# Mutating a minibinder against an Actinoplanes regularis acyl dehydratase

Target, acyl dehydratase from Actinoplanes regularis: MYQREWTIDQPDMIAYAGATWDWHKLHYDADYLAERGLRKPVVDGQVFGAYLAIALREWFPSSSISELSFRFKNLVFAGETIRCVGSVTASSDEIVELDLRVEVVADGRTAVAPASATLRLP

Starting minibinder: GPRVEEELPYGVTVAVFKDGTITIRRFDDNIVLVNVDHETGEVTVVIIAGDEVSIHRFRYDPNN

Folding the sequences together gives this model.
């Protein structure tokens, strides 16, 4: 069982928005959020692919990622801590397969599931 | 099948499915960021391969 946590703050969210040019007001605009009854900006659901990839490389530093698949499920808000969780489902001399998920630490809700990866070993 | 599957430089393949699943193949040692606008069907992929940064955009029909 592999785990890695991050707290996602607005600077991280701004970096992602700049890199992908996704400036949807839900991610940053206080008036837009207030009109919808939200107190905190919403983290872009696709960013979790990047967090999962970083976690995989930390857990298996000499491998390469041949496939990563993930499905965004529930909102995460600025200031929340996520936990990437990985379990090996198959392994050989050449390949490791994992089931993955992303959880929100404070209340245990699932941000990303299902998710999976295939790694190629050196 | 996927709503869209695009072959990109460095051998990267990105697929977006109707249920919202995103699959990235041949991620390898690259940094790959994927953003999907589900209302317009626009997909943005940023690939960082060593010192090179490239941005790729493609679109699917969100009503299909």
């Amino acid at each position: 069982m592999y785990q890695r946590e991050w707290t996602i703050d607005q600077p991280d969210m701004i970096a992602y928005a700049g890199a992908t040019w996704d400036w949807h007001k839900l991610h940053y605009d206080a008036d837009y959020l207030a009109e919808r009854g939200l107190r905190k900006p919403v983290v872009d659901g696709q960013v979790f692919g990047a967090y999962l990839a970083i976690a995989l490389r930390e857990w298996f530093p000499s491998s390469s990622i041949s496939e990563l698949s993930f499905r965004f499920k529930n909102l995460v808000f600025a200031g929340e801590t996520i936990r990437c969780v990985g379990s090996v489902t198959a392994s050989s001399d050449e390949i490791v397969e994992l089931d993955l998920r992303v959880e929100v630490v404070a209340d245990g809700r699932t941000a990303v599931a299902p998710a999976s990866a295939t790694l190629r070993l050196p | 099948g996927p709503r869209v599957e695009e072959e990109l430089p460095y051998g990267v393949t990105v697929a977006v499915f109707k249920d919202g699943t995103i699959t990235i193949r041949r991620f390898d040692d690259n940094i790959v960021l994927v953003n999907v606008d589900h209302e317009t069907g626009e997909v943005t992929v940023v690939i960082i391969a060593g010192d090179e940064v490239s941005i790729h955009r493609f679109r699917y029909d969100p009503n299909n």

All structures and binding changes described here were predicted by computation, and none was measured at the bench.

## The third strand and the target's Ser64–Arg71 strand

The first variant was Thr21Phe/Ile22Val/Arg26Glu/Asp29Leu. Binder Ile22 had packed on target Gln46 and Phe70 and shared a backbone hydrogen bond with Phe70, Arg26 had made another with target Ser66, and Thr21 and Asp29 had only grazed the target. The predicted effect was a large reduction in binding. No reliable pose emerged, and the blame could not be divided among four mutations.

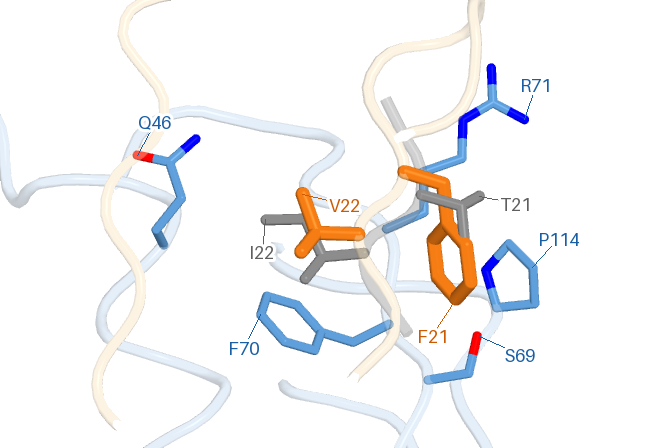
Ile22Val and Thr21Phe, laid onto the parent's pose near target Gln46, Ser69, Phe70 and Arg71, with old side chains gray, new ones orange and target residues blue. The close-ups each come from a single predicted structure, whose polar contacts are dashed; the text goes by what most predictions agree on, which may be fewer bonds.

Arg57Ile changed a residue on the binder's sixth strand that had brushed target Thr20 and Trp21. The modelled interaction was weakened. Isoleucine made no steady contact, so the long arginine may have contributed more than its light touch suggested.

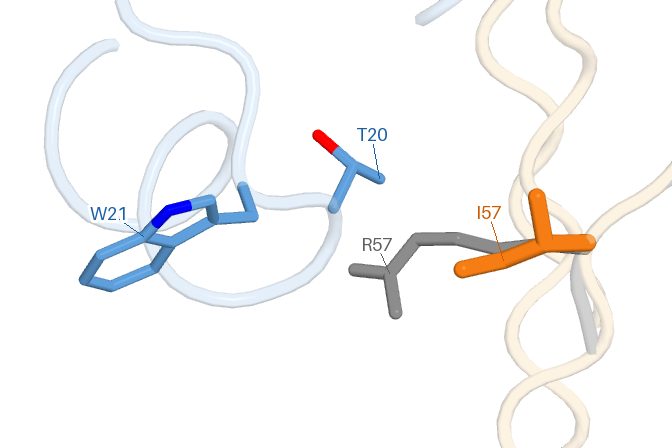
Binder Arg57Ile beside target Thr20 and Trp21.

## The loop after the third strand

Phe27Glu replaced a binder ring that had packed on target Ala53, Arg57 and Ile65, at a position whose backbone bonded to Ile65. The result was a looser predicted binder than the parent. Glu27 made no lasting contact, and binder Asp28 and Asn30 lost their backbone hydrogen bonds to the target. Binder Asp29 gained a salt bridge to target Arg57, while binder Arg26 bonded to the Ile65 backbone but came close to that same positive charge. A carboxylate was probably a poor fit for this largely nonpolar patch.

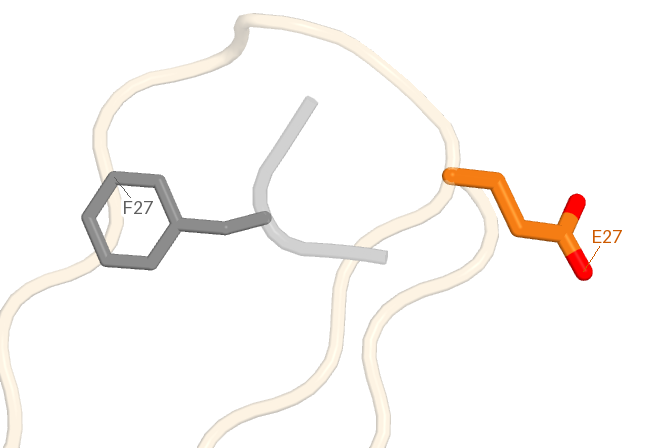
Binder Phe27Glu, with the parent laid onto the variant's pose.

Next came Ile22Asn/Ile24Val/Asp28Trp/Asp29Trp. Alongside Ile22's packing, binder Ile24 had paired with the backbone of target Leu68, Asp28 had hydrogen-bonded through its backbone to target Arg57 and Ile65, and Asp29 had sat at the fringe. Introducing these mutations sharply lowered predicted affinity. The placement was uncertain, though a polar residue against Phe70 and two bulky rings in the loop were both plausible liabilities.

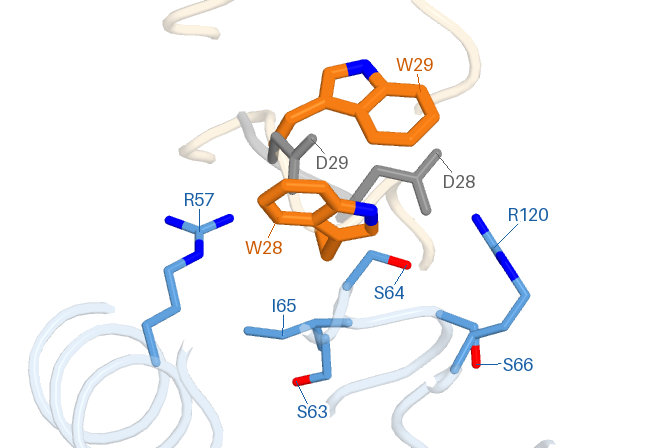
Asp28Trp and Asp29Trp, laid onto the parent's pose near target Arg57 and Ser63 to Ser66.

## The two faces of the third strand

Ile22Leu/Ile24Gln/Arg25Glu/Phe27Tyr altered three binder positions that had paired with the target's backbone, along with Arg25, which had packed on target Glu67 and formed a salt bridge with it. Predicted binding fell steeply. Without a dependable pose I could only suspect repulsion between the new glutamate and Glu67 as one cause.

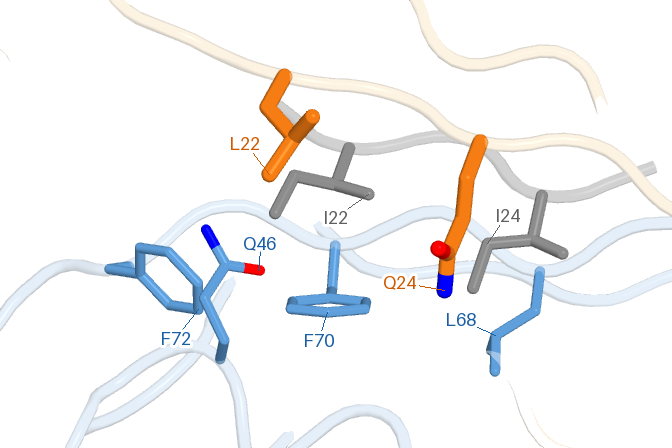
Ile24Gln and Ile22Leu with target Gln46, Leu68, Phe70 and Phe72.

Arg25Asn changed the binder's partner for target Glu67 alone. The predicted interaction was weakened, and again the binder could not be placed with confidence. Asparagine is short and neutral, so the lost salt bridge and packing were the likely reason.

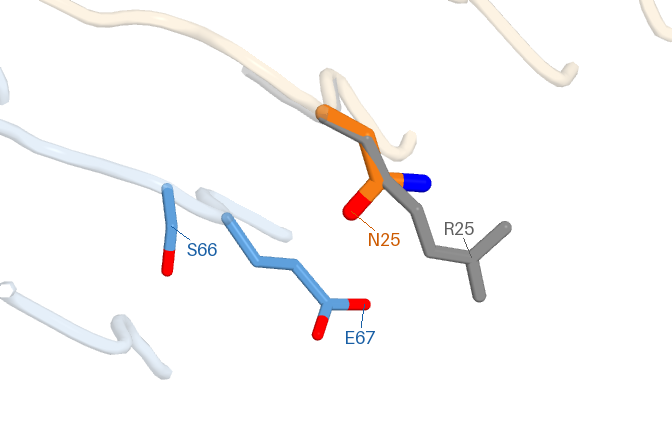
Binder Arg25Asn beside target Ser66 and Glu67.

## The edges of the interface

Asn63Asp lay near the binder's C terminus, where the asparagine had made no steady target contact. This variant was a tighter predicted binder and became the parent. The aspartate made none either, so the contacts did not explain the gain.

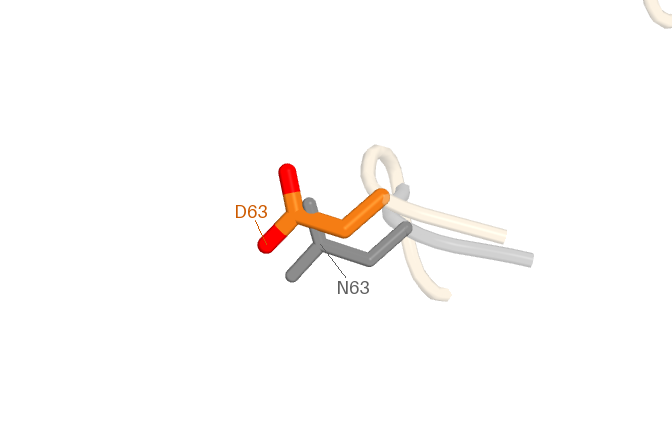
Binder Asn63Asp, with no target residue near enough to draw.

Ile31Leu, on the binder's fourth strand, replaced a side chain that had just reached target Arg57. It lowered predicted affinity. Leu31 had no stable contact, and binder Val36 stopped packing on target Gln46. The β-branched isoleucine may have held the strand in better shape.

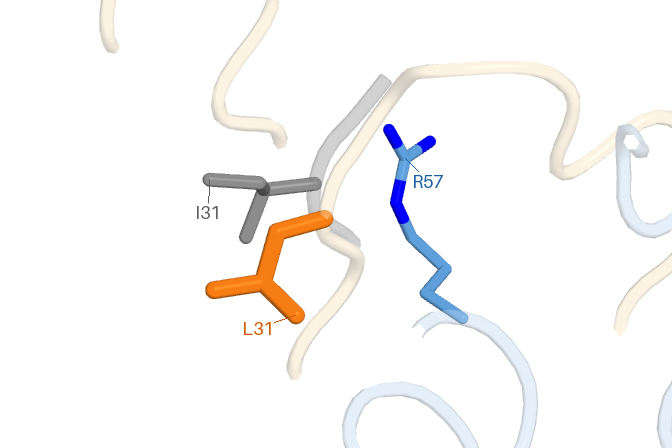
Binder Ile31Leu beside target Arg57.

In Asp29Asn/Ile55Arg, binder Asp29 had skimmed target Arg57, Ser63 and Ser64, while Ile55 had had no regular partner. The pair improved predicted binding and was carried forward. Asn29 kept the same light contacts, and Arg55 hydrogen-bonded to the backbone of target Ala19. That bond was a plausible source of the gain, but neither mutation was tested alone.

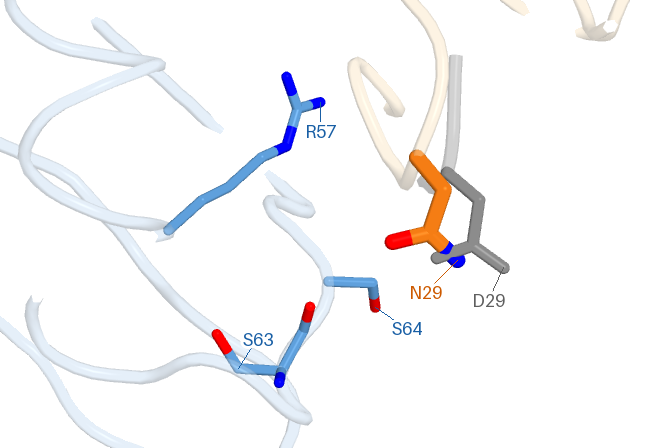
Binder Asp29Asn with target Arg57, Ser63 and Ser64.

## Packing across the third and fourth strands

Ile22Glu/Leu33Ala replaced two hydrophobic binder residues: Ile22, against target Gln46 and Phe70, and Leu33, against target Tyr16 and Thr20. The modelled interaction was greatly weakened, with no trustworthy pose. A charge beside Phe70 and a gap beside Tyr16 could each have been costly.

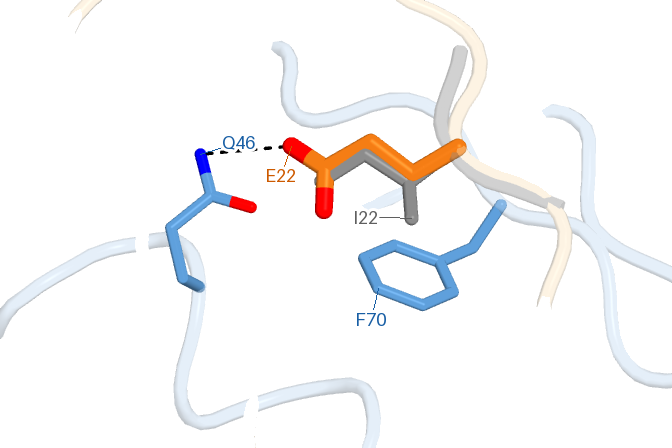
Binder Ile22Glu with target Gln46 and Phe70.

Ile24Met/Asn29His/Leu33Ile/Asn35Asp followed. Binder Ile24 had paired with target Leu68, Asn29 had been peripheral, Leu33 had lain on Tyr16 and Thr20, and Asn35 had packed on target Thr20 and Asp22, hydrogen-bonding to the latter. The variant was a far looser predicted binder than the parent.

Met24 added packing on target Leu68 and Phe70, His29 packed on Ser64, and Asp35 and binder His38 hydrogen-bonded to Tyr16 and Gln46, respectively. However, Ile33 kept only Tyr16, binder Phe27 left Ala53 and Arg57, and Asp35 sat close to target Asp22 and Asp44. That crowding of negative charge was my leading suspect, though it was never isolated.

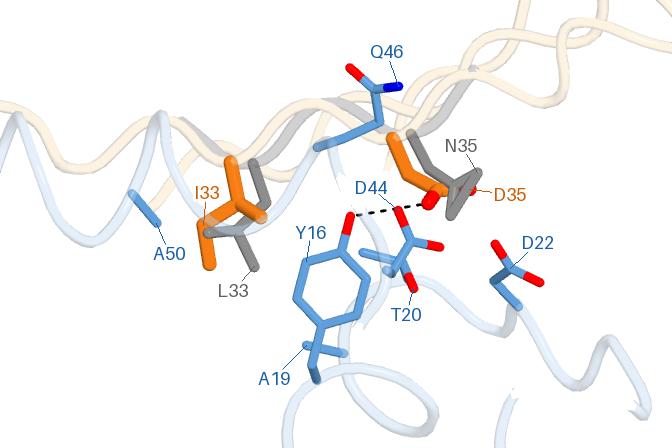
Asn35Asp and Leu33Ile with target Tyr16, Thr20, Asp22, Asp44 and their neighbours.

## The loop and its flanking strands

Arg25Thr/Asn30Glu changed the binder's salt bridge to target Glu67 and a residue whose backbone had bonded to target Arg57. Predicted affinity dropped heavily. Thr25 still packed on Glu67 but could not pair with its charge, and Glu30 made no steady contact. Binder Phe27 lost its packing on Ala53 and Arg57, and Asp28 its bond to Ile65, despite a few new contacts elsewhere. As with Arg25Asn, the missing charge probably contributed.

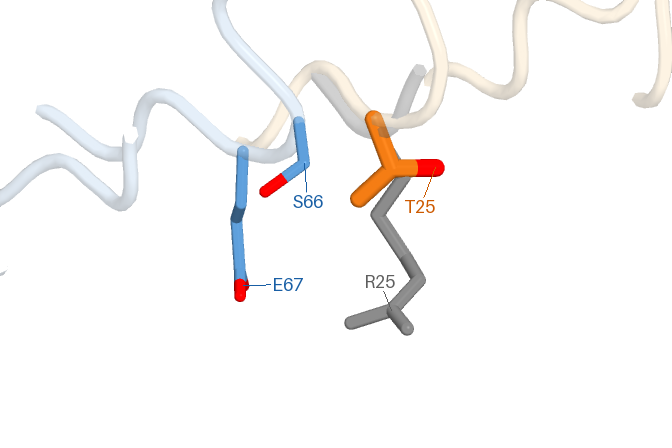
Binder Arg25Thr beside target Ser66 and Glu67.

Phe27Leu exchanged a binder ring that, in this parent, had packed on target Ala53, Arg57, Ile65 and Leu68. It improved predicted binding and was kept. Leu27 retained the backbone bond to Ile65 and packed on just Ile65 and Leu68, while binder Leu33 lost touch with Tyr16. With fewer contacts the gain was not readily explained, although a smaller hydrophobic side chain may have sat more easily against the target's strand.

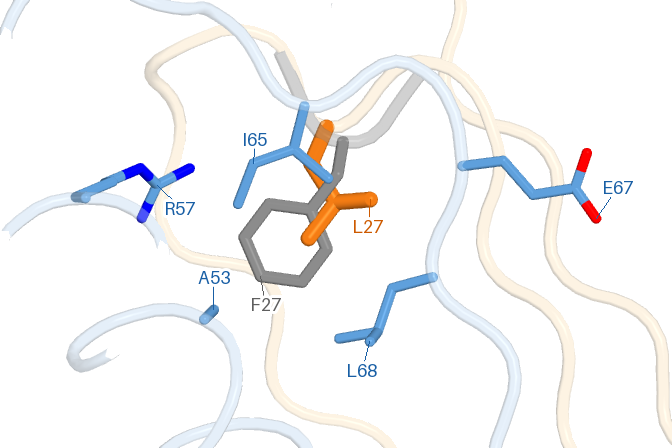
Binder Phe27Leu with target Ala53, Arg57, Ile65 and Leu68.

In Asn29His/Val34Ile/His38Tyr/Glu52Arg, binder Asn29 had grazed target Arg57, Ser63 and Ser64, and Val34 had bonded through its backbone to Tyr16. His38 had scarcely reached target Gln46, and Glu52 had had no steady partner. The modelled interaction was strengthened, and this variant became the parent.

His29 packed on target Ser64 and hydrogen-bonded to the Ser63 backbone, and binder Asp28 gained a bond to Ser64. The other three positions kept their previous roles. Binder Leu33 traded Thr20 for Tyr16, and Asn35 lost its Thr20 packing and its bond to Asp22. A better-anchored loop may have helped, but His29 had also appeared in a much poorer variant and could not be credited alone.

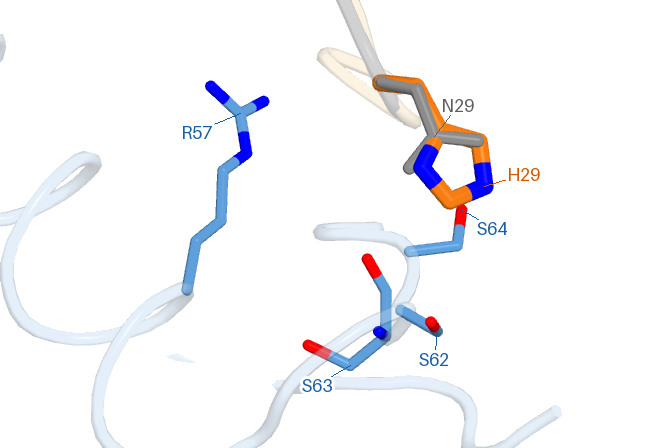
Binder Asn29His with target Arg57, Ser62, Ser63 and Ser64.

Ile34Tyr changed a binder position that had met target Tyr16 through its backbone. The result was a looser predicted binder. Tyr34 kept that bond, packed on target Gln46, Gly49 and Phe70, and hydrogen-bonded to the backbones of Gln46 and Gly49, but binder Leu27 came off Leu68. The large ring may have wedged the surfaces apart where valine and isoleucine had fitted.

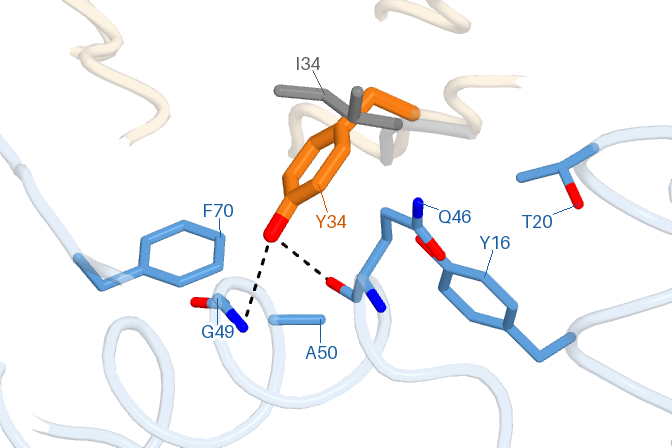
Binder Ile34Tyr with target Tyr16, Gln46, Gly49 and Phe70.

Leu27Lys replaced the binder leucine that had packed on target Ile65 and Leu68 and paired with the Ile65 backbone. It greatly lowered predicted affinity. Lys27 found no steady contact, and binder Asp28 lost its bonds to Arg57, Ser64 and Ile65. The loop rearranged, with His29 bonding to target Arg57 and Arg26 packing on Ile65, close to the like charge of Arg57. Together with Phe27Glu, this suggested that the patch rejected either charge.

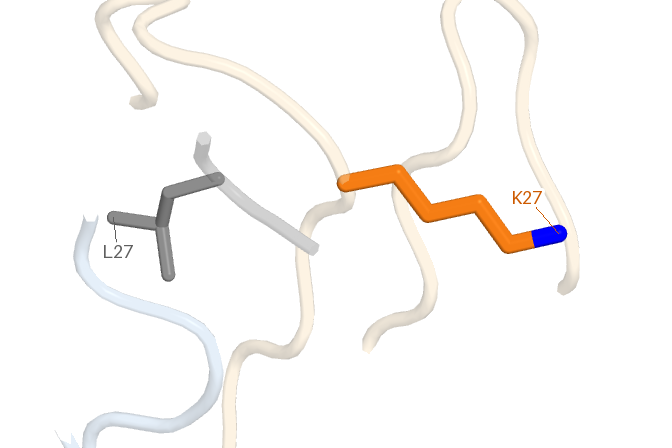
Binder Leu27Lys, with the parent laid onto the variant's pose.

## The whole interface

The best design carried Phe27Leu/Asp29His/Val34Ile/His38Tyr/Glu52Arg/Ile55Arg/Asn63Asp. Its predicted binding was far better than that of the starting design, and its interface was modelled with confidence.

Final minibinder: GPRVEEELPYGVTVAVFKDGTITIRRLDHNIVLINVDYETGEVTVVIIAGDRVSRHRFRYDPDN

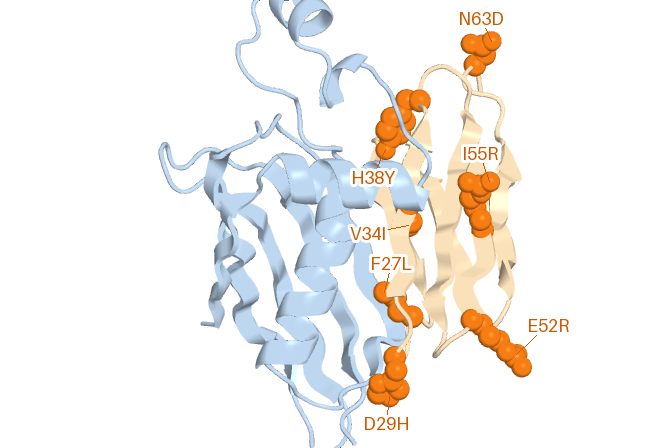
The final complex, with the target pale blue, the binder pale orange and side chains that differ from the start as orange spheres.

The predictions favored a binder that paired its backbone, through positions 22, 24 and 26 to 28, with the target's strand from Ile65 to Phe70. Along that strand they favored Ile22 on Gln46 and Phe70, Thr23 bonding to Ser69, and positive Arg25 opposite Glu67, with binder Asp19 meeting target Arg71. Position 27 called for a hydrophobic side chain against Ile65 and Leu68, leucine more than phenylalanine. Beside it, polar Asp28 and His29 engaged the target's Ser63–Ser64 corner. On the fourth strand, the best model had Leu33 on target Tyr16, a compact β-branched residue at 34, neutral Asn35 by Asp22 and Val36 on Gln46.

The predictions disfavored either charge at binder position 27, asparagine at 25, tyrosine at 34, and the swaps Ile31Leu and Arg57Ile. Replacing Ile22 or placing an acid at 35 also looked unfavorable, though both were tried only alongside other mutations. Extra contacts did not reliably improve predicted binding when the packing of residue 27 suffered.